An arginine stands out among the leucines on one helix of this target, a response regulator from Alphaproteobacteria. Together with a nearby aspartate, it brings charge to a largely hydrophobic site bordered by a loop. The binder is a 120-residue nanobody. Nothing here is measured in a lab: both structures and binding effects are computational predictions.

The target sequence: MQKKILIVEDNALNLRLFNDLLAAEGYDTVTSNGEGDIAGLARTTRPDLIVMDMRLAQNDGLETTRRIKRDETTRAIPVIAITGCAMAGDEERIMATGCADYLTKPVTLQGFLSSVRRHMH

The starting nanobody: QVKLQQSGGGLVQPGGSLRLSCAASESISPLSILGWYRQAPGNQRELVATIFLVRSPKYADSVKGRFTISRDNAKNTVYLQMNNLEPGDTAVYYCNLIKFGRLLVPEDYWGQGTQVTVSS

Computed backbone of the complex, before any changes:
């Protein structure tokens, strides 16, 4: 079966870009614009990997990741965090949630795909 | 600055066919995402079809089996073949290009729009 990736991004253009890029690489994709119960979506769709933009207008990406990592049904799913320009301590806070990787914008195409491949079992 | 020049719209009878074309003013990178959107009066712009690297194109449910998106990289052109047209397909159709380089910072370009009218 095709590996499934949940992509969480509230910018519509970035969401289209990430979705279409990962679909072209052969992954099945589920998208979220960051609204609603993202942790619930992870439970119901059971993705093999989550790409999480930590800057979400409606939700706290850090807290959402913590919920995913506390839930026995989803905690094993690797989370790749994508964030804007880091402030002091941002990387430590993000990695403390249990993320598998942390990428800062602007993200290189090769860096993004390499991170996904590295963390996909 | 990429310009997208559209052509091929018009008035057709139900059951008819049209082919829309969208030519880019410069070479289109293989990493570009090309698409067609449409907007009927009073509605938001909606996805019709997208294509990336000539792989599994994606279509809106309402057009599956009737519309085909294709890409000619040598001519920097994307096409939308529309068959078995229905009055509900009446809209202004927009070509879209998402261009990016080695950094995933997308640049979004739109064509000028082409009216498609299916008589009722």
């Amino acid at each position: 079966m095709q590996k499934k990736i949940l992509i969480v991004e509230d910018n519509a253009l970035n969401l289209r870009l990430f979705n279409d890029l990962l679909a072209a690489e052969g992954y099945d994709t589920v998208t979220s614009n960051g609204e609603g119960d993202i942790a619930g979506l992870a439970r119901t769709t059971r993705p093999d990997l989550i790409v999480m933009d930590m800057r979400l207008a409606q939700n706290d990406g850090l807290e959402t990741t913590r919920r995913i990592k506390r839930d026995e049904t989803t905690r094993a799913i690797p989370v790749i965090a994508i964030t804007g320009c880091a402030m002091a301590g941002d990387e430590e806070r993000i990695m403390a949630t249990g993320c598998a990787d942390y990428l800062t914008k602007p993200v290189t195409l090769q860096g993004f795909l390499s991170s996904v491949r590295r963390h996909m079992h | 600055q990429v310009k997208l020049q559209q052509s091929g719209g018009g008035l057709v009878q139900p059951g008819g066919s049209l082919r829309l074309s969208c030519a880019a003013s410069e070479s289109i990178s293989p990493l570009s995402i090309l698409g067609w959107y449409r907007q009927a009066p009073g509605n938001q712009r909606e996805l019709v079809a997208t294509i990336f690297l000539v792989r599994s194109p994606k279509y809106a449910d309402s057009v599956k089996g009737r519309f085909t998106i294709s890409r000619d990289n040598a001519k920097n052109t994307v096409y939308l073949q529309m068959n078995n047209l229905e009055p509900g397909d009446t809209a202004v159709y927009y070509c879209n290009l998402i261009k990016f380089g080695r950094l995933l910072v997308p640049e979004d370009y739109w064509g000028q729009g082409t009216q498609v009218t299916v008589s009722s």

Numbering runs sequentially along each chain, without an antibody scheme. Mutations are always in the nanobody, and each design is built on the baseline, the best design so far. The starting baseline has no reliable binding pose.

We begin with N96Y and P106S, both in CDR3, where neither original residue has contacts we can assign. This variant is predicted to bind less strongly. Its pose is also uncertain, so there is no structural explanation and no way to separate the mutations. Both are dropped.

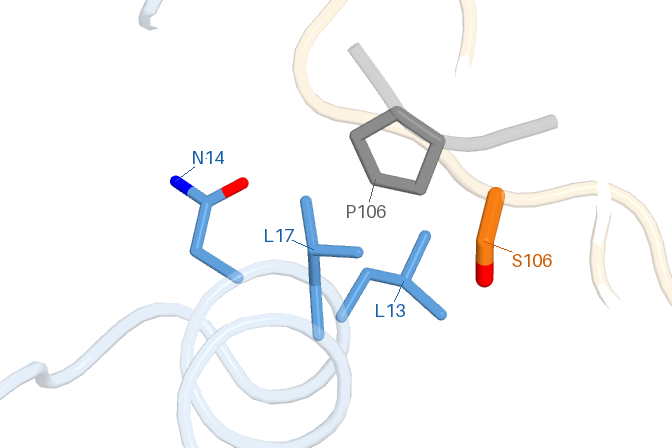
P106S near target L13, N14 and L17, with the old side chain gray, the new one orange and the target's residues blue. Here and below, any dashes link polar atoms that lie close in one sampled model; a bond that most other predictions lack is treated as absent in the text.

Next come K58R in CDR2 and F100L in CDR3, again with no known contacts beforehand. The pair makes the nanobody a much tighter predicted binder and becomes the baseline. A credible pose appears: R58 forms a salt bridge with target D20 and rests against target A23, while L100 meets target L17. Arginine's broad charged tip may suit the aspartate, but this design alone cannot assign the credit.

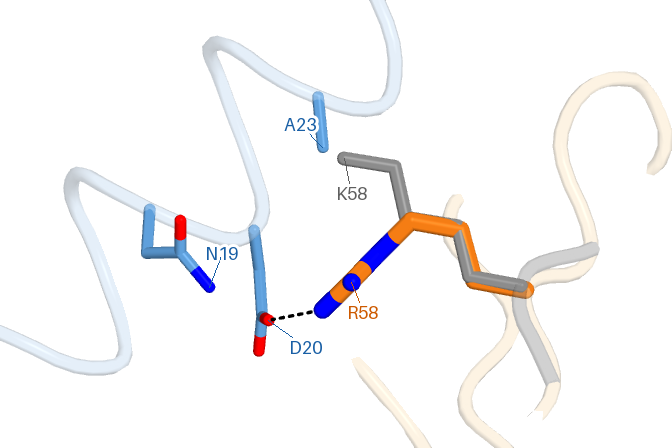
K58R with the two binders superimposed, beside target N19, D20 and A23.

I33Y changes a CDR1 isoleucine that lies against target D20. The thing to know is that it greatly weakens the modelled interaction. No dependable pose remains, perhaps because a tyrosine ring needs more room than the helix allows. I33 stays.

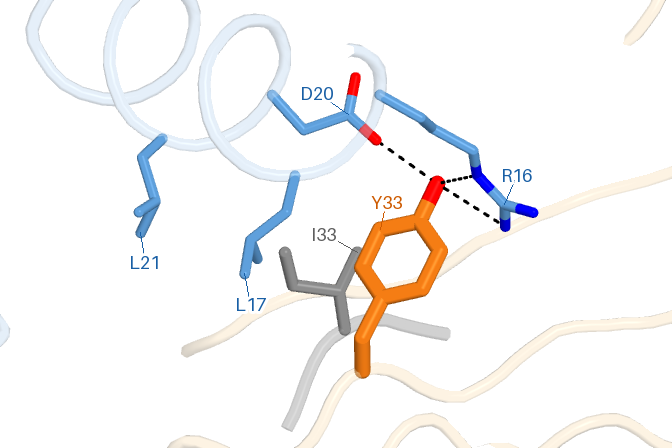
I33Y beside target R16, L17, D20 and L21.

I98L reshapes a CDR3 side chain that touches target L13. The computed verdict is affinity-enhancing, and L98 joins the baseline. It reaches target R16 and L17 as well as L13, and framework residue Y37 now leans on that arginine too. Leucine is isoleucine's size but branches farther from the backbone, which seems to fit this part of the helix better.

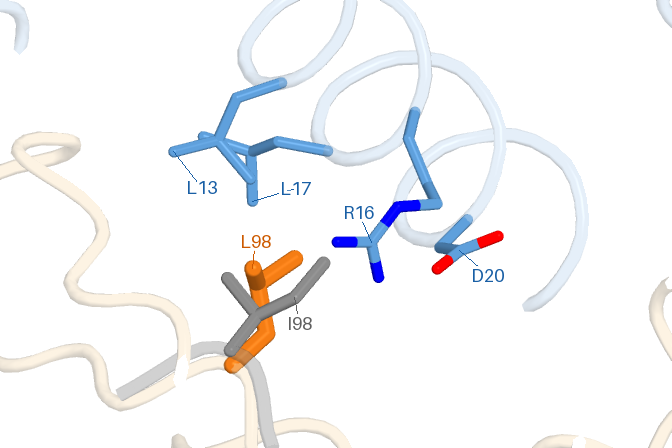
I98L beside target L13, R16, L17 and D20.

D108E lengthens a CDR3 aspartate that touches target L13 and forms a salt bridge with target R16. Predicted affinity is reduced, so D108 stays. Glutamate keeps both interactions, and the contacts therefore don't explain the loss. Its extra flexibility may carry a cost.

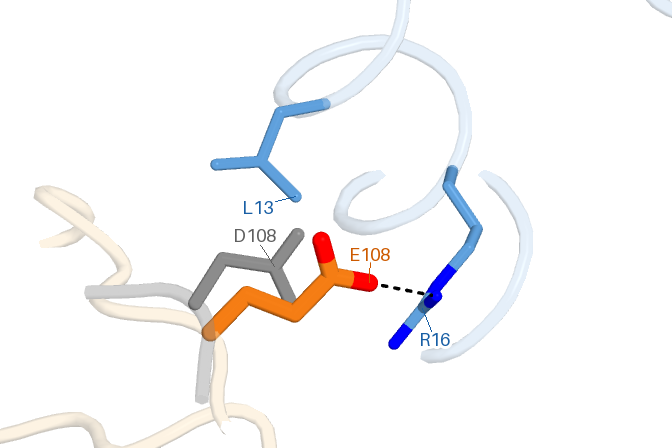
D108E beside target L13 and R16.

R58D reverses the charge of a CDR2 residue that, in the current baseline, contacts only target A23. The variant is predicted to bind far less strongly and is set aside. Its pose is unresolved. Target D20 is one helical turn from A23, so repulsion between the aspartates is a plausible cause.

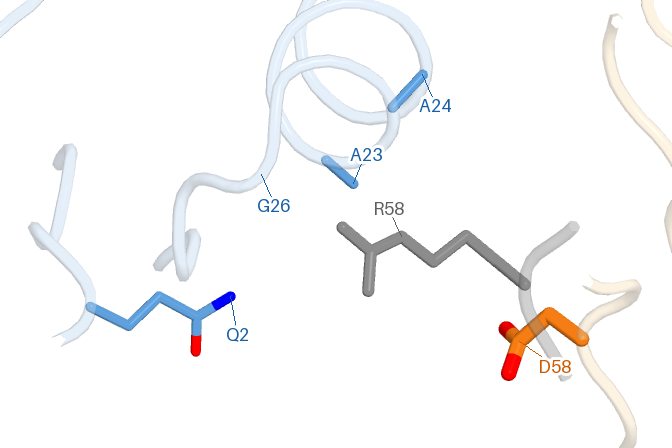
R58D near target Q2, A23, A24 and G26.

P106T replaces the CDR3 proline that sits against target L13 and L17. This makes the nanobody a much looser predicted binder, with no settled pose. Proline offers a nonpolar ring and restrains the backbone, and threonine probably substitutes poorly on both counts. The proline stays.

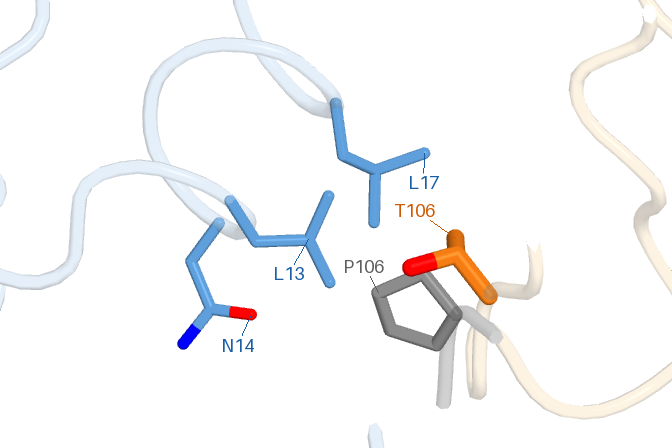
P106T beside target L13, N14 and L17.

L98E and L103Q put polar groups in place of two CDR3 leucines. The first touches target L13, R16 and L17, and the second touches P106 and T108 in the target's loop. Together they sharply weaken the modelled interaction and are discarded. The pose becomes uncertain, plausibly through lost hydrophobic packing, though either mutation could be responsible.

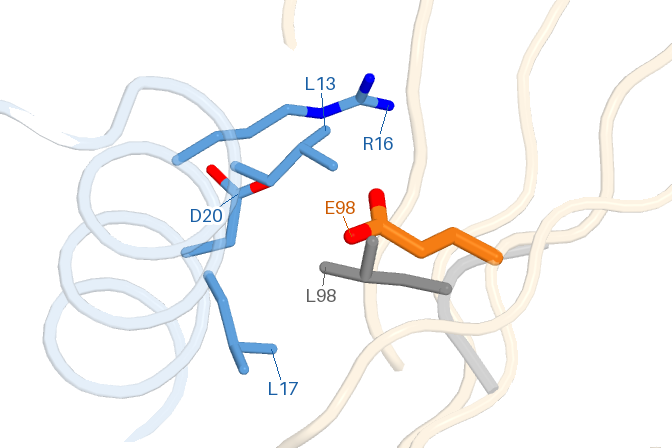
L98E beside target L13, R16, L17 and D20.

R58F swaps the CDR2 arginine next to target A23 for an aromatic ring. The prediction marks it as affinity-reducing, so R58 stays. Phenylalanine still touches A23, while the nanobody's L98 loses contact with target L13. Alongside R58D, this suggests that charge matters here, with neutral costing less than negative.

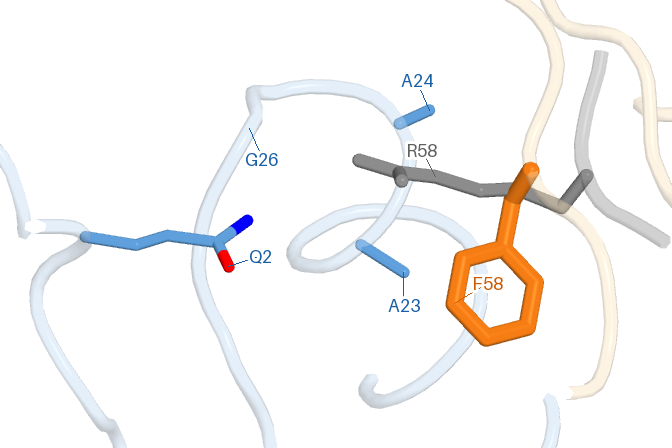
R58F near target Q2, A23, A24 and G26.

S56T adds a methyl group to a CDR2 serine that only grazes target A24. Predicted affinity is essentially unchanged, and the baseline stands. Threonine makes no lasting contact, and the nanobody's R55 meets A24 instead. Its L98 again loses target L13, so that loss alone is unlikely to explain R58F.

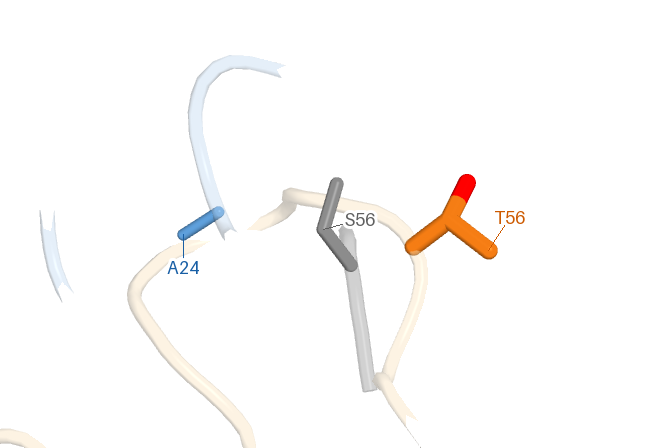
S56T near target A24.

G101D adds an acidic side chain at a CDR3 position with no consistent target contact. The variant is predicted to bind about as strongly and is not adopted. The aspartate also stays clear of the target, which may explain the tolerance. Elsewhere, the nanobody's L104 picks up target F18, and its Y37 stops packing against target R16.

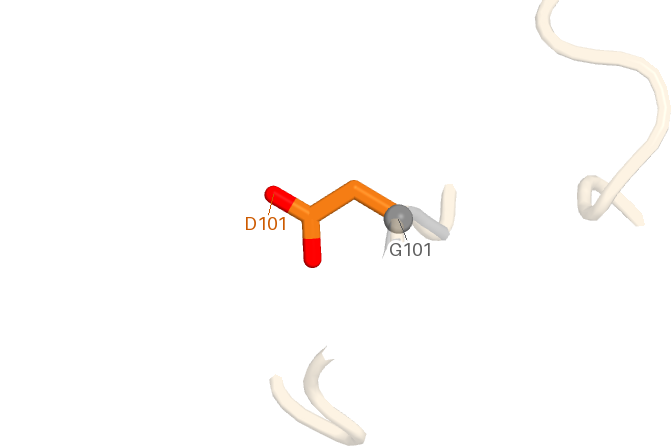
G101D, with no target residue close enough to draw.

D108Y puts an aromatic ring in place of the CDR3 aspartate that contacts target L13 and pairs with R16. The result is a far looser predicted binder, without a trustworthy pose. Tyrosine is bulky and cannot form the salt bridge. Since glutamate also falls short, this position appears to want both negative charge and a short side chain, and D108 remains.

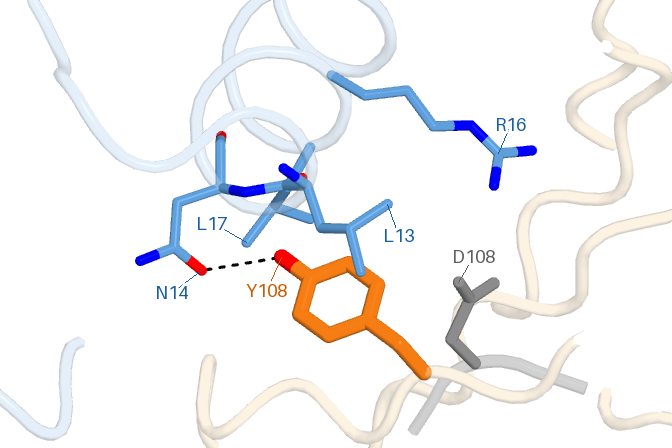
D108Y near target L13, N14, R16 and L17.

L103N changes the CDR3 leucine resting on target P106 and T108. It weakens the modelled interaction and is dropped. Asparagine keeps the contact with the target's proline but loses T108, and the nanobody's Y37 loses both its hydrogen bond and its packing with target R16. A shorter, polar side chain probably covers this loop less well.

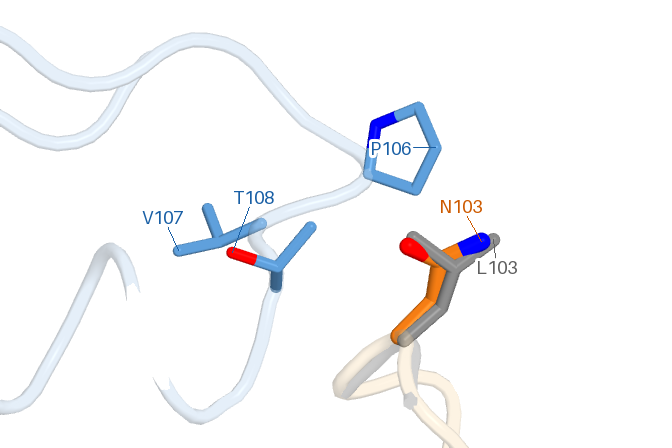
L103N beside target P106, V107 and T108.

I33W and L98I enlarge the CDR1 residue now touching target D20 and L21, and restore isoleucine at the CDR3 position touching target L13, R16 and L17. The pair is computed to be strongly affinity-reducing, and neither is kept. No clear pose survives. Isoleucine has already fared worse at position 98, and tryptophan may add the crowding suspected for I33Y.

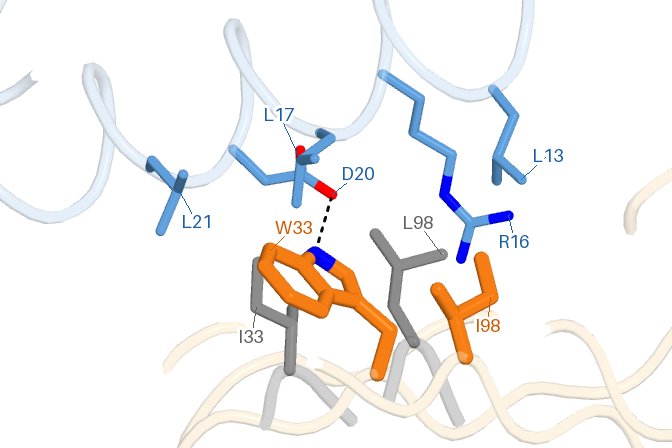
I33W and L98I beside target L13, R16, L17, D20 and L21.

I33M and L98Y alter the same CDR1 and CDR3 positions, along the helix from target L13 to L21. Predicted affinity drops steeply, so the baseline holds. With no reliable pose, we can only suspect that flexible methionine, bulky tyrosine or both fit less well than the compact, branched originals.

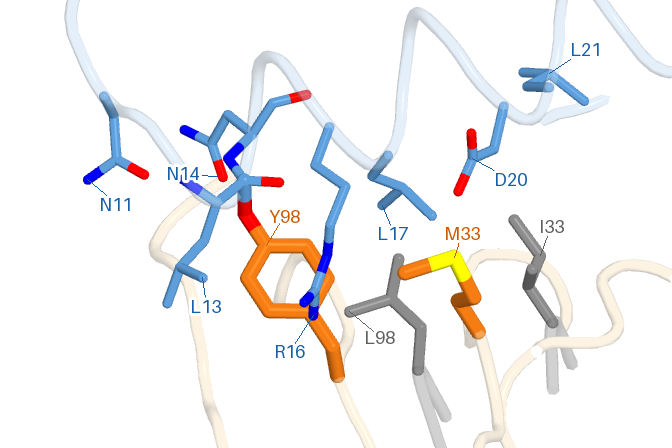
L98Y and I33M near target L13, R16, L17, D20 and L21.

L100F returns the starting phenylalanine to a CDR3 position where leucine touches target L17. This variant is predicted to bind more strongly and becomes the baseline. The ring reaches target L17, L21 and L109, apparently filling the hydrophobic space between helices. The nanobody's L104 gains target F18, while its Y37 loses packing with target R16. In hindsight, K58R probably drove the earlier gain it shared with F100L.

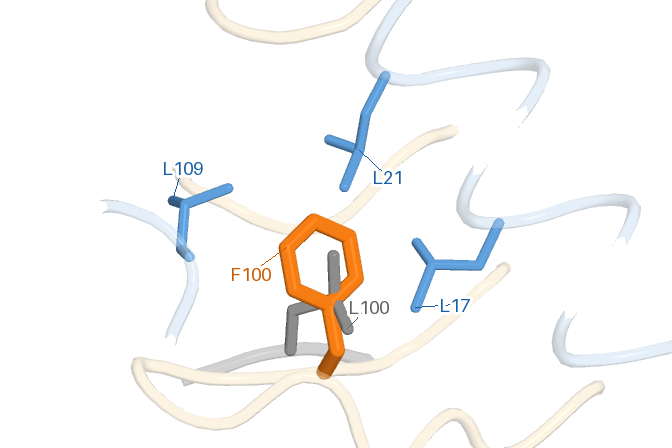
L100F beside target L17, L21 and L109.

L98D puts a short acid in place of the CDR3 leucine lying across target L13, R16 and L17. It makes the nanobody a much looser predicted binder, with no convincing pose, and is rejected. Although the target's arginine is close, burying a charge beside two leucines likely costs more than any attraction repays.

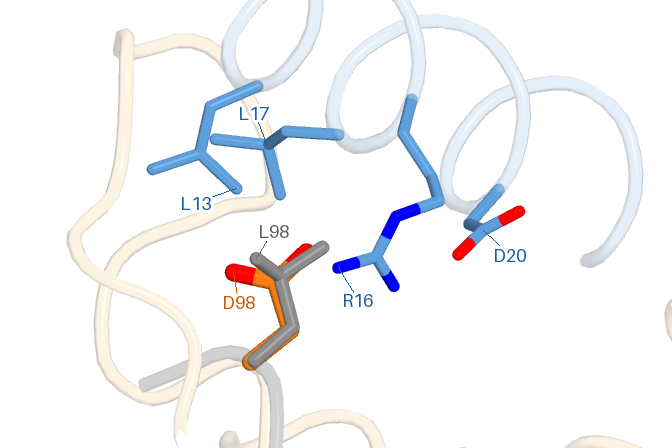
L98D overlaid on the baseline pose, beside target L13, R16, L17 and D20.

The best design overall differs from the start only by K58R and I98L. It has a confidently modelled interface and is predicted to bind far better.

Its sequence: QVKLQQSGGGLVQPGGSLRLSCAASESISPLSILGWYRQAPGNQRELVATIFLVRSPRYADSVKGRFTISRDNAKNTVYLQMNNLEPGDTAVYYCNLLKFGRLLVPEDYWGQGTQVTVSS

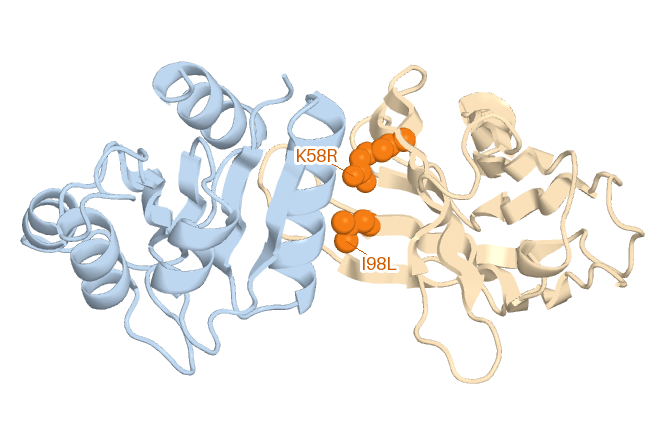
The whole final complex, with the target pale blue, the nanobody pale orange and side chains that differ from the start shown as orange spheres.

For this target, the predictions favor close hydrophobic packing along the helix: leucine at nanobody position 98, phenylalanine at 100, proline at 106 and a compact isoleucine at 33. Leucine at 103 covers the target's loop. The nanobody's L104, never mutated here, nestles among target L17, F18, L21, V107, L109 and F112, and backbone hydrogen bonds join nanobody L104 to target V107 and nanobody R102 to target L109.

Target R16 is best served by a short acid at nanobody position 108, with hydrogen bonds from the nanobody's Y37 and N96. Arginine is favored at position 58, although its salt bridge to target D20 is absent from the final model. Nanobody positions 56 and 101 tolerate the changes tried. The predictions argue against acids at 58 or 98, large rings at 33 or 108, and polar replacements at 103 or 106.